# Substitutions in a nanobody modelled against a PhnB-like protein

The nanobody covers a surface built around one β-strand of its target, a PhnB-like domain-containing protein from Bacillota. Hydrophobic side chains and available backbone groups run along this strand, with charged residues on the neighboring strands and helices.

Target sequence: MPILIPTFNFSGKCEEALKLYQKAFDAKLLCMLRYSDADKRDYHWELTEEQKKYVYHSELLIGNQRIMLSDNIDVPFMTSYATFLTVIFDTKEEVQKAYDVLKENSTTIYPLDSTTYSSCRVVFIDKFGFRWGLMTEQTER

Starting nanobody: QVQLVESGGGLVQVGGSLRLSCVVSGSRSFVSETGWYRQAPGKRREMVADIDPLGDTKYAGSVKGRFTISRDNAKKTSYLQMNNVKPEDTGVYYCRLDFKEPYWGQGTQVTVSS

Numbering is sequential along each chain and follows no antibody scheme. All structures and outcomes here are computed, with each effect judged by comparing the scores of predicted interfaces rather than by measurement.

In the starting model, the nanobody's CDR1 lies along the target strand, where its Val31 forms a backbone hydrogen bond with target Met32. CDR2 rests against the strand and an adjacent helix, CDR3 meets the strand near target Lys28, and framework Asn73 hydrogen-bonds to target Asp37. Each trial makes substitutions in the nanobody and is compared with the reference, the best design up to that point.

## Trial 1: Pro53Ala + Leu54Glu

With Pro53Ala + Leu54Glu in CDR2, the modelled interface deteriorates sharply. In the reference, Pro53 rests on target Leu29, Cys31 and Met32, while Leu54 lies against Glu15, Lys19, Leu29 and Met32. The variant cannot be placed reliably, so its contacts are unknown. Alanine gives up the proline ring, and glutamate brings a charge near both Leu29 and the acidic Glu15. Either could be responsible.

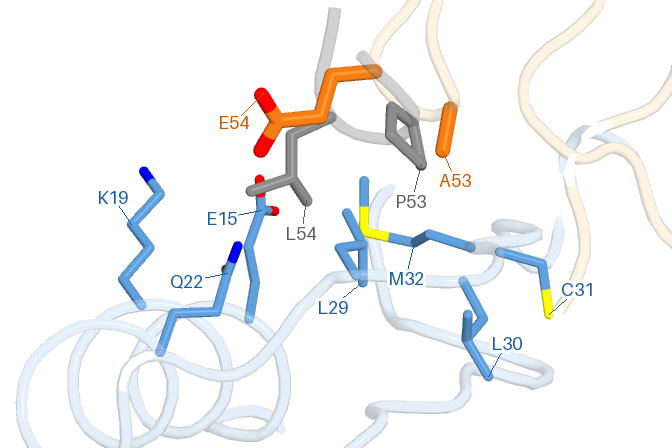
Pro53Ala + Leu54Glu beside target Glu15, Lys19, Leu29, Cys31 and Met32, with old side chains in gray, new ones in orange and target residues in blue. In every panel, a dashed line is a polar contact in that particular model; the description keeps to bonds found in a majority of the models.

## Trial 2: Phe30Ala + Glu33Asp

The CDR1 pair Phe30Ala + Glu33Asp is inferior by the score. Phe30 covers target Cys31, Leu33 and His57, whereas Glu33 only grazes Leu30. No dependable binding geometry emerges for the variant. Alanine may be too small to cover Cys31, although the shortened acid at position 33 could also contribute.

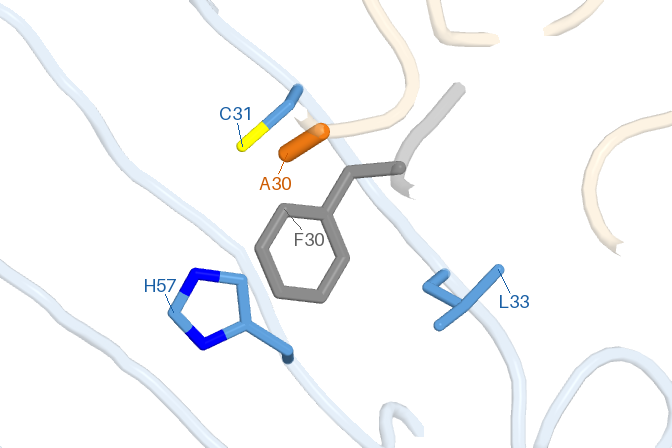
Phe30Ala with target Cys31, Leu33 and His57.

## Trial 3: Ser32Trp + Pro53Ala

Combining Ser32Trp in CDR1 with Pro53Ala is computed to be unfavorable. The reference uses Ser32 to hydrogen-bond to the backbone of target Leu30, and Pro53 to pack on the same strand. The variant's placement is uncertain. Tryptophan may be awkward to accommodate here, but losing the proline could explain the result by itself.

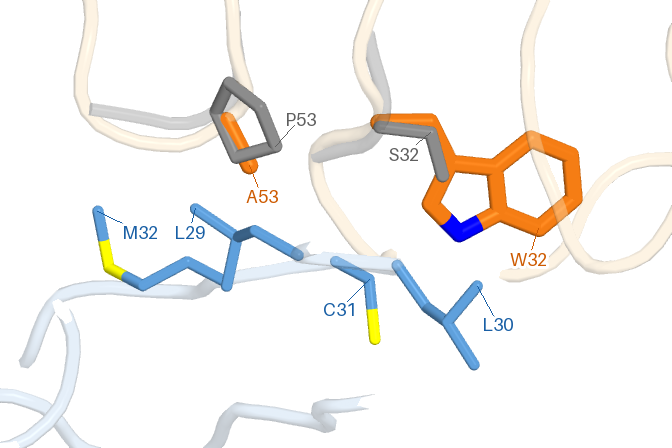
Ser32Trp + Pro53Ala near target Leu29, Leu30, Cys31 and Met32.

## Trial 4: Ser29Tyr + Phe99Tyr

Ser29Tyr in CDR1 and Phe99Tyr in CDR3 together leave the score essentially unchanged. Phe99 packs on target Leu30 and Cys31 and forms a backbone hydrogen bond to Lys28. Tyr99 keeps the Lys28 and Leu30 contacts, leaves Cys31, packs on Glu59, and hydrogen-bonds to Glu59 and Arg66. Position 29 stays peripheral, brushing target Cys31, Glu59 and Arg66 instead of Leu33.

Elsewhere, nanobody Val31 gains packing on Met32 and Leu33, but Phe30 loses Cys31 and His57, and Pro53 loses Met32. Gains and losses appear to cancel, and the starting design remains the reference.

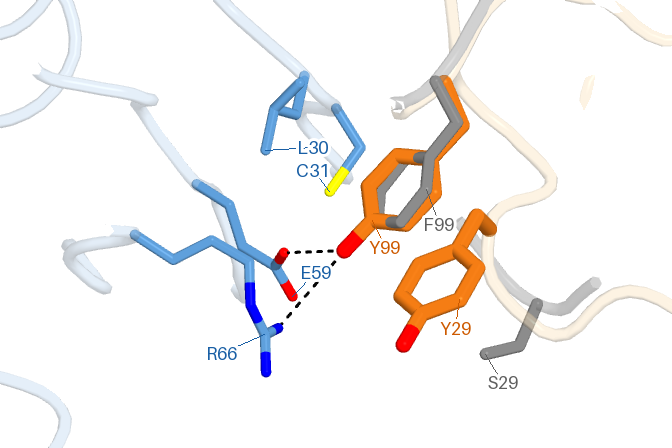
Ser29Tyr + Phe99Tyr with target Leu30, Cys31, Glu59 and Arg66.

## Trial 5: Pro53Gly

Under Pro53Gly alone, the modelled interface deteriorates. Glycine has no side chain to replace the ring's contacts with target Leu29, Cys31 and Met32, and the model finds no convincing arrangement of the complex. Proline probably supplies both nonpolar surface and a restrained loop backbone. That inference also fits the results for both pairs containing Pro53Ala.

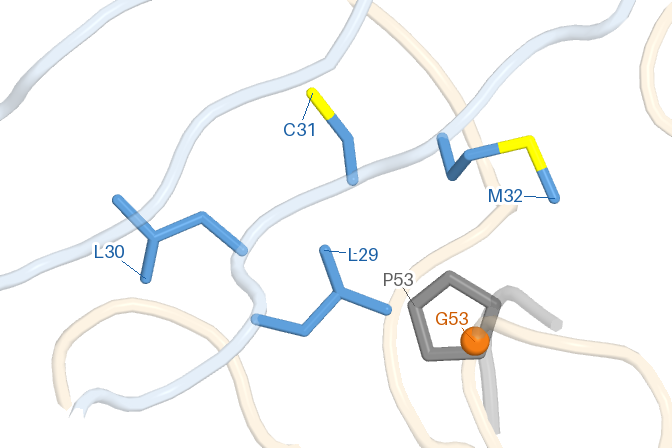
Pro53Gly facing target Leu29, Leu30, Cys31 and Met32.

## Trial 6: Ser29Tyr

On its own, Ser29Tyr is computed to be unfavorable. Ser29 makes only glancing contact with target Leu33, and the variant has no reliable placement, so the contacts do not explain the decline. The result does suggest that Phe99Tyr offsets a cost of Ser29Tyr in trial 4.

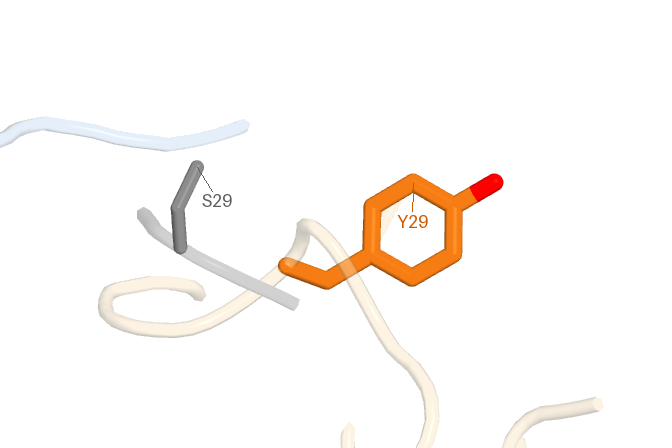
Ser29Tyr, with the variant laid onto the reference pose and no target residue close enough to be drawn.

## Trial 7: Asp98Phe + Phe99Leu

The CDR3 variant Asp98Phe + Phe99Leu is far inferior by the score. It removes the salt bridge from Asp98 to target Lys28, along with the aromatic ring that rests on Leu30 and Cys31. The model no longer settles on a trustworthy complex. Adjacent changes in charge and shape may disturb the loop, but their separate effects cannot be assigned.

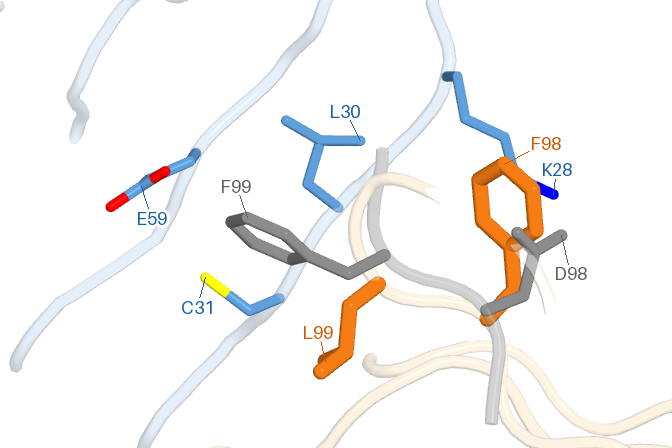
Asp98Phe + Phe99Leu beside target Lys28, Leu30, Cys31 and Glu59.

## Trial 8: Phe99Tyr

With Phe99Tyr as the only substitution, the modelled interface improves. The residue retains its backbone hydrogen bond to target Lys28 and its packing on Leu30, exchanges Cys31 for Glu59, and adds a hydrogen bond to Glu59. Nanobody Leu54 loses contact with Met32.

Tyrosine differs from phenylalanine only by a hydroxyl group. It probably suits this boundary between nonpolar and charged surface because the ring covers the leucine while the hydroxyl reaches the carboxylate. Phe99Tyr is carried forward as the new reference.

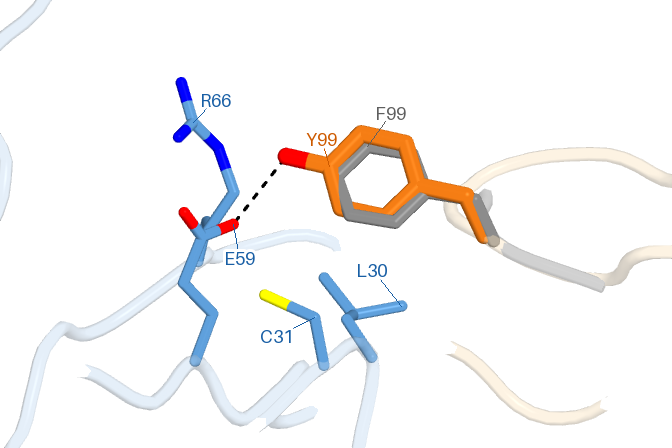
Phe99Tyr with target Leu30, Cys31, Glu59 and Arg66.

## Trial 9: Arg28Leu + Leu54Ile

Arg28Leu in CDR1 plus Leu54Ile is computed to be about neutral. Arg28 only skims target Glu59 in this reference, and Leu28 has no persistent partner. Ile54 keeps Leu29 and gains Met32 but leaves the helical Glu15 and Lys19. Nanobody Val31 picks up Leu33, while Phe30 loses its packing on Cys31, Leu33 and His57. The level outcome hints that the broad footprint of Phe30 is dispensable. Neither substitution is retained.

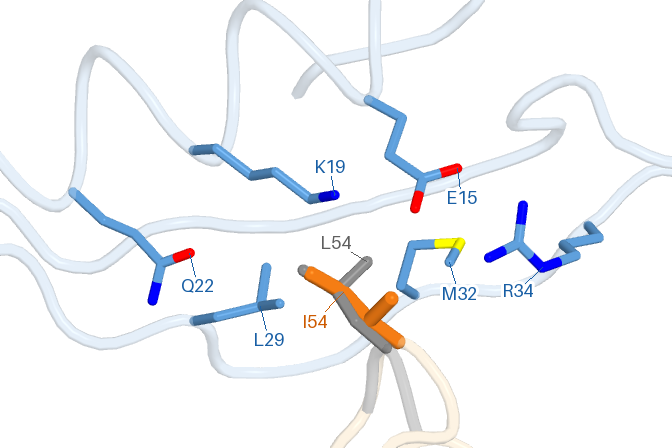
Leu54Ile among target Glu15, Lys19, Leu29 and Met32.

## Trial 10: Leu54Tyr + Tyr99Asn

The score barely moves with Leu54Tyr + Tyr99Asn. Tyr54 keeps the leucine's contacts, extends to target Leu18 and Met32, hydrogen-bonds to Gln22 and makes a backbone hydrogen bond with Arg34. Asn99 preserves only the backbone bond to Lys28, giving up Leu30 and Glu59. Nanobody Lys100 shifts from Leu30 to Leu61, away from Arg66, and Pro53 loses Cys31.

A gain in CDR2 may be masking a loss in CDR3, although neither substitution is tested alone. The reference stands.

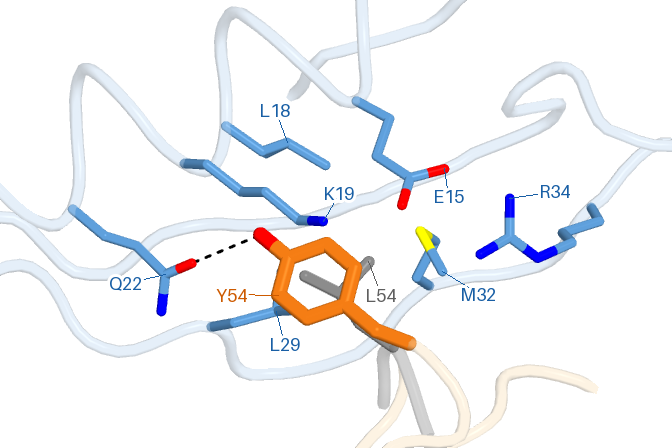
Leu54Tyr with target Glu15, Leu18, Lys19, Gln22, Leu29, Met32 and Arg34.

## Trial 11: Ser29Asn + Phe30Val

Ser29Asn + Phe30Val is superior by the score. Val30 still packs on target Cys31 but no longer reaches Leu33 or His57. Asn29 lightly touches Asp37 and Asp39 as well as Leu33. The contacts offer no clear reason for the gain. One possibility is that β-branched valine favors an extended backbone beside the target strand while covering Cys31 better than alanine could. Both substitutions enter the reference, and they share the credit.

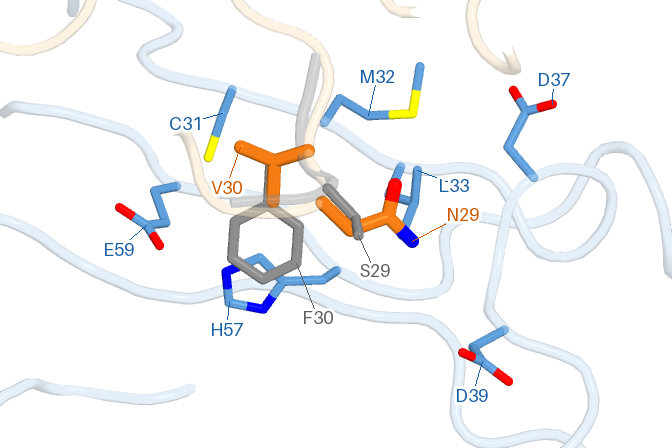
Ser29Asn + Phe30Val near target Cys31, Leu33, Asp37, Asp39 and His57.

## Trial 12: Ser32Gln + Glu33Lys

Ser32Gln + Glu33Lys makes no appreciable difference to the score. Gln32 gives up the hydrogen bond to the backbone of target Leu30 and only brushes Leu30 and Cys31. Lys33 loses the glutamate's faint contact with Leu30, and the salt bridge between nanobody Asp98 and target Lys28 disappears. Neither polar interaction therefore seems essential in this background. The reference is kept.

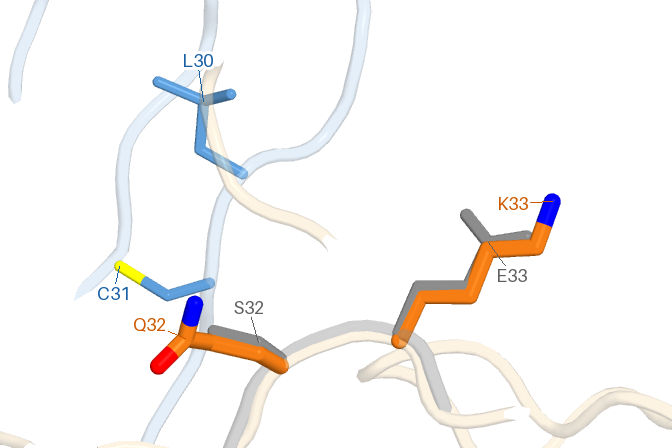
Ser32Gln + Glu33Lys beside target Leu30 and Cys31.

## Trial 13: Val31Tyr + Tyr99Trp

Introducing Val31Tyr in CDR1 together with Tyr99Trp is computed to be unfavorable. Tyr31 packs on target Leu33 and Asp37, but its backbone no longer pairs with Met32. Trp99 keeps the hydrogen bonds to Lys28 and Glu59, and packs on Leu30 and Arg66 rather than Leu30 and Glu59. Nanobody Asn29 gains packing on Leu33, while Val30 loses Cys31 and Leu54 loses Glu15 and Lys19.

Because position 99 keeps most of its interactions, the disturbed strand pairing is the likelier cause, though the trial does not isolate it.

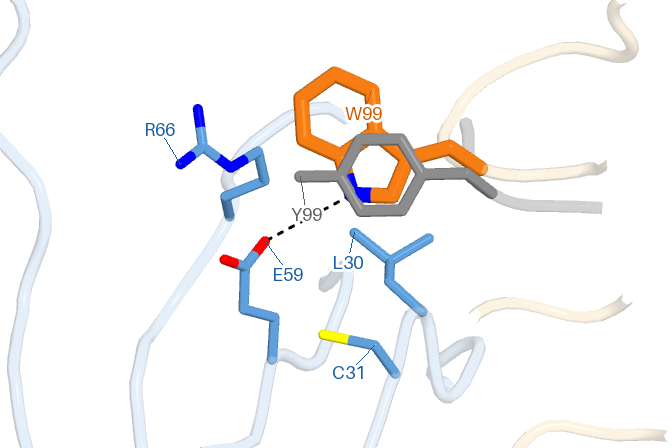
Tyr99Trp with target Leu30, Cys31, Glu59 and Arg66.

## Trial 14: Ser32Tyr + Lys100Leu

The modelled interface improves with Ser32Tyr in CDR1 plus Lys100Leu in CDR3. Lys100 packs on target Leu30 but holds its positive charge close to Arg66. Leu100 removes that pairing of like charges and packs on Leu30, Leu61 and Arg66. Tyr32 trades the serine's hydrogen bond for packing on Cys31, and nanobody Pro53 gains contact with Met32.

Reduced repulsion and fuller nonpolar coverage are both plausible explanations, and the trial cannot apportion them. This pair is carried into the reference.

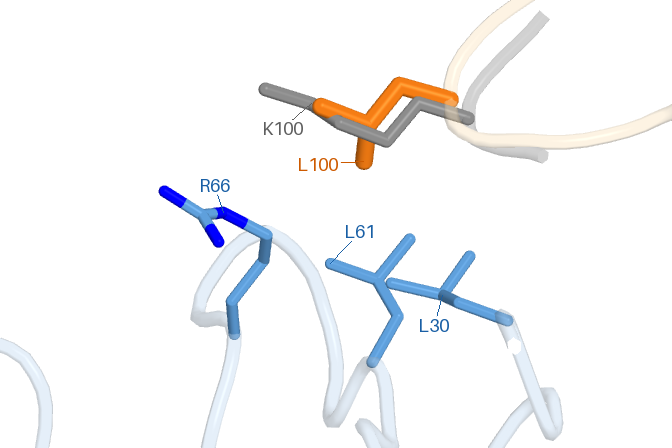
Lys100Leu against target Leu30, Leu61 and Arg66.

## Trial 15: Arg28Leu + Tyr99Ser

Arg28Leu + Tyr99Ser is markedly inferior by the score. In the current reference, Arg28 forms a salt bridge with target Glu59, whereas Leu28 makes no lasting contact. Ser99 keeps the backbone bond to Lys28 but loses the packing on Leu30 and the hydrogen bond to Glu59.

Arg28Leu and a small polar residue at position 99 each appear in a neutral pair earlier, when the arginine is scarcely engaged. Here Glu59 loses both partners at once, which may account for the large decline.

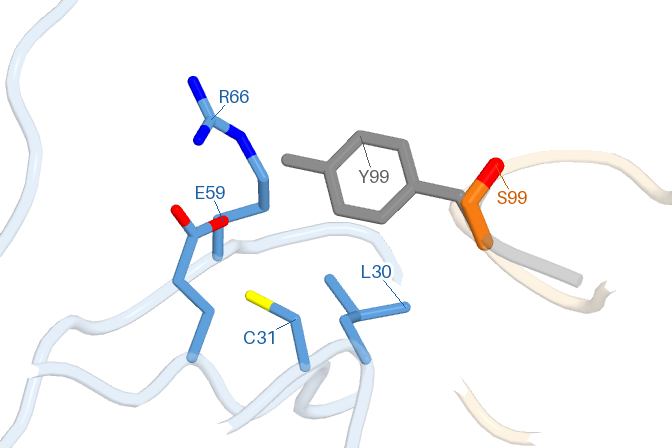
Tyr99Ser near target Leu30, Cys31, Glu59 and Arg66.

## The resulting design

The best design overall is that of trial 14, carrying Ser29Asn + Phe30Val + Ser32Tyr + Phe99Tyr + Lys100Leu. It is far superior to the start by the score, and its interface is predicted with confidence, although actual binding is untested.

Final nanobody: QVQLVESGGGLVQVGGSLRLSCVVSGSRNVVYETGWYRQAPGKRREMVADIDPLGDTKYAGSVKGRFTISRDNAKKTSYLQMNNVKPEDTGVYYCRLDYLEPYWGQGTQVTVSS

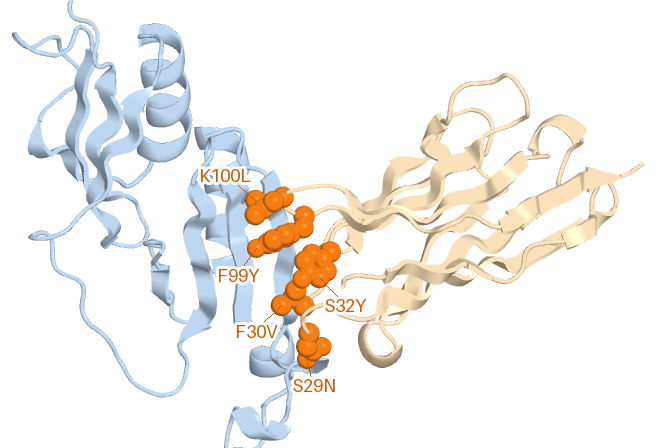
The whole final complex, with the target in pale blue, the nanobody in pale orange and the side chains that differ from the start as orange spheres.

## What this target wants from a binder

The predictions favor a binder that holds the target strand through backbone hydrogen bonds, from nanobody Val31 to target Met32 and from position 99 to target Lys28. Around these anchors they favor nonpolar packing: Val30 and Tyr32 on target Cys31, and Pro53 on Leu29, Cys31 and Met32. Position 54 suits a sizable hydrophobic residue against Leu29, with isoleucine and tyrosine tolerated in pairs.

At the charged margins, the preferred design has Tyr99 covering target Leu30 and hydrogen-bonding to Glu59, Arg28 pairing with the same glutamate, and an uncharged Leu100 against Leu30, Leu61 and Arg66. Framework Asn73 keeps its bond to target Asp37, though its importance is untested.

The predictions argue against replacing Pro53 with glycine and against Ser29Tyr alone. Paired substitutions suggest, less certainly, avoiding alanine at 30 or 53, an acid at 54, Asp98Phe with Phe99Leu, a positive charge beside target Arg66, bulk at 31 that breaks the backbone pairing, and the removal of both partners of target Glu59.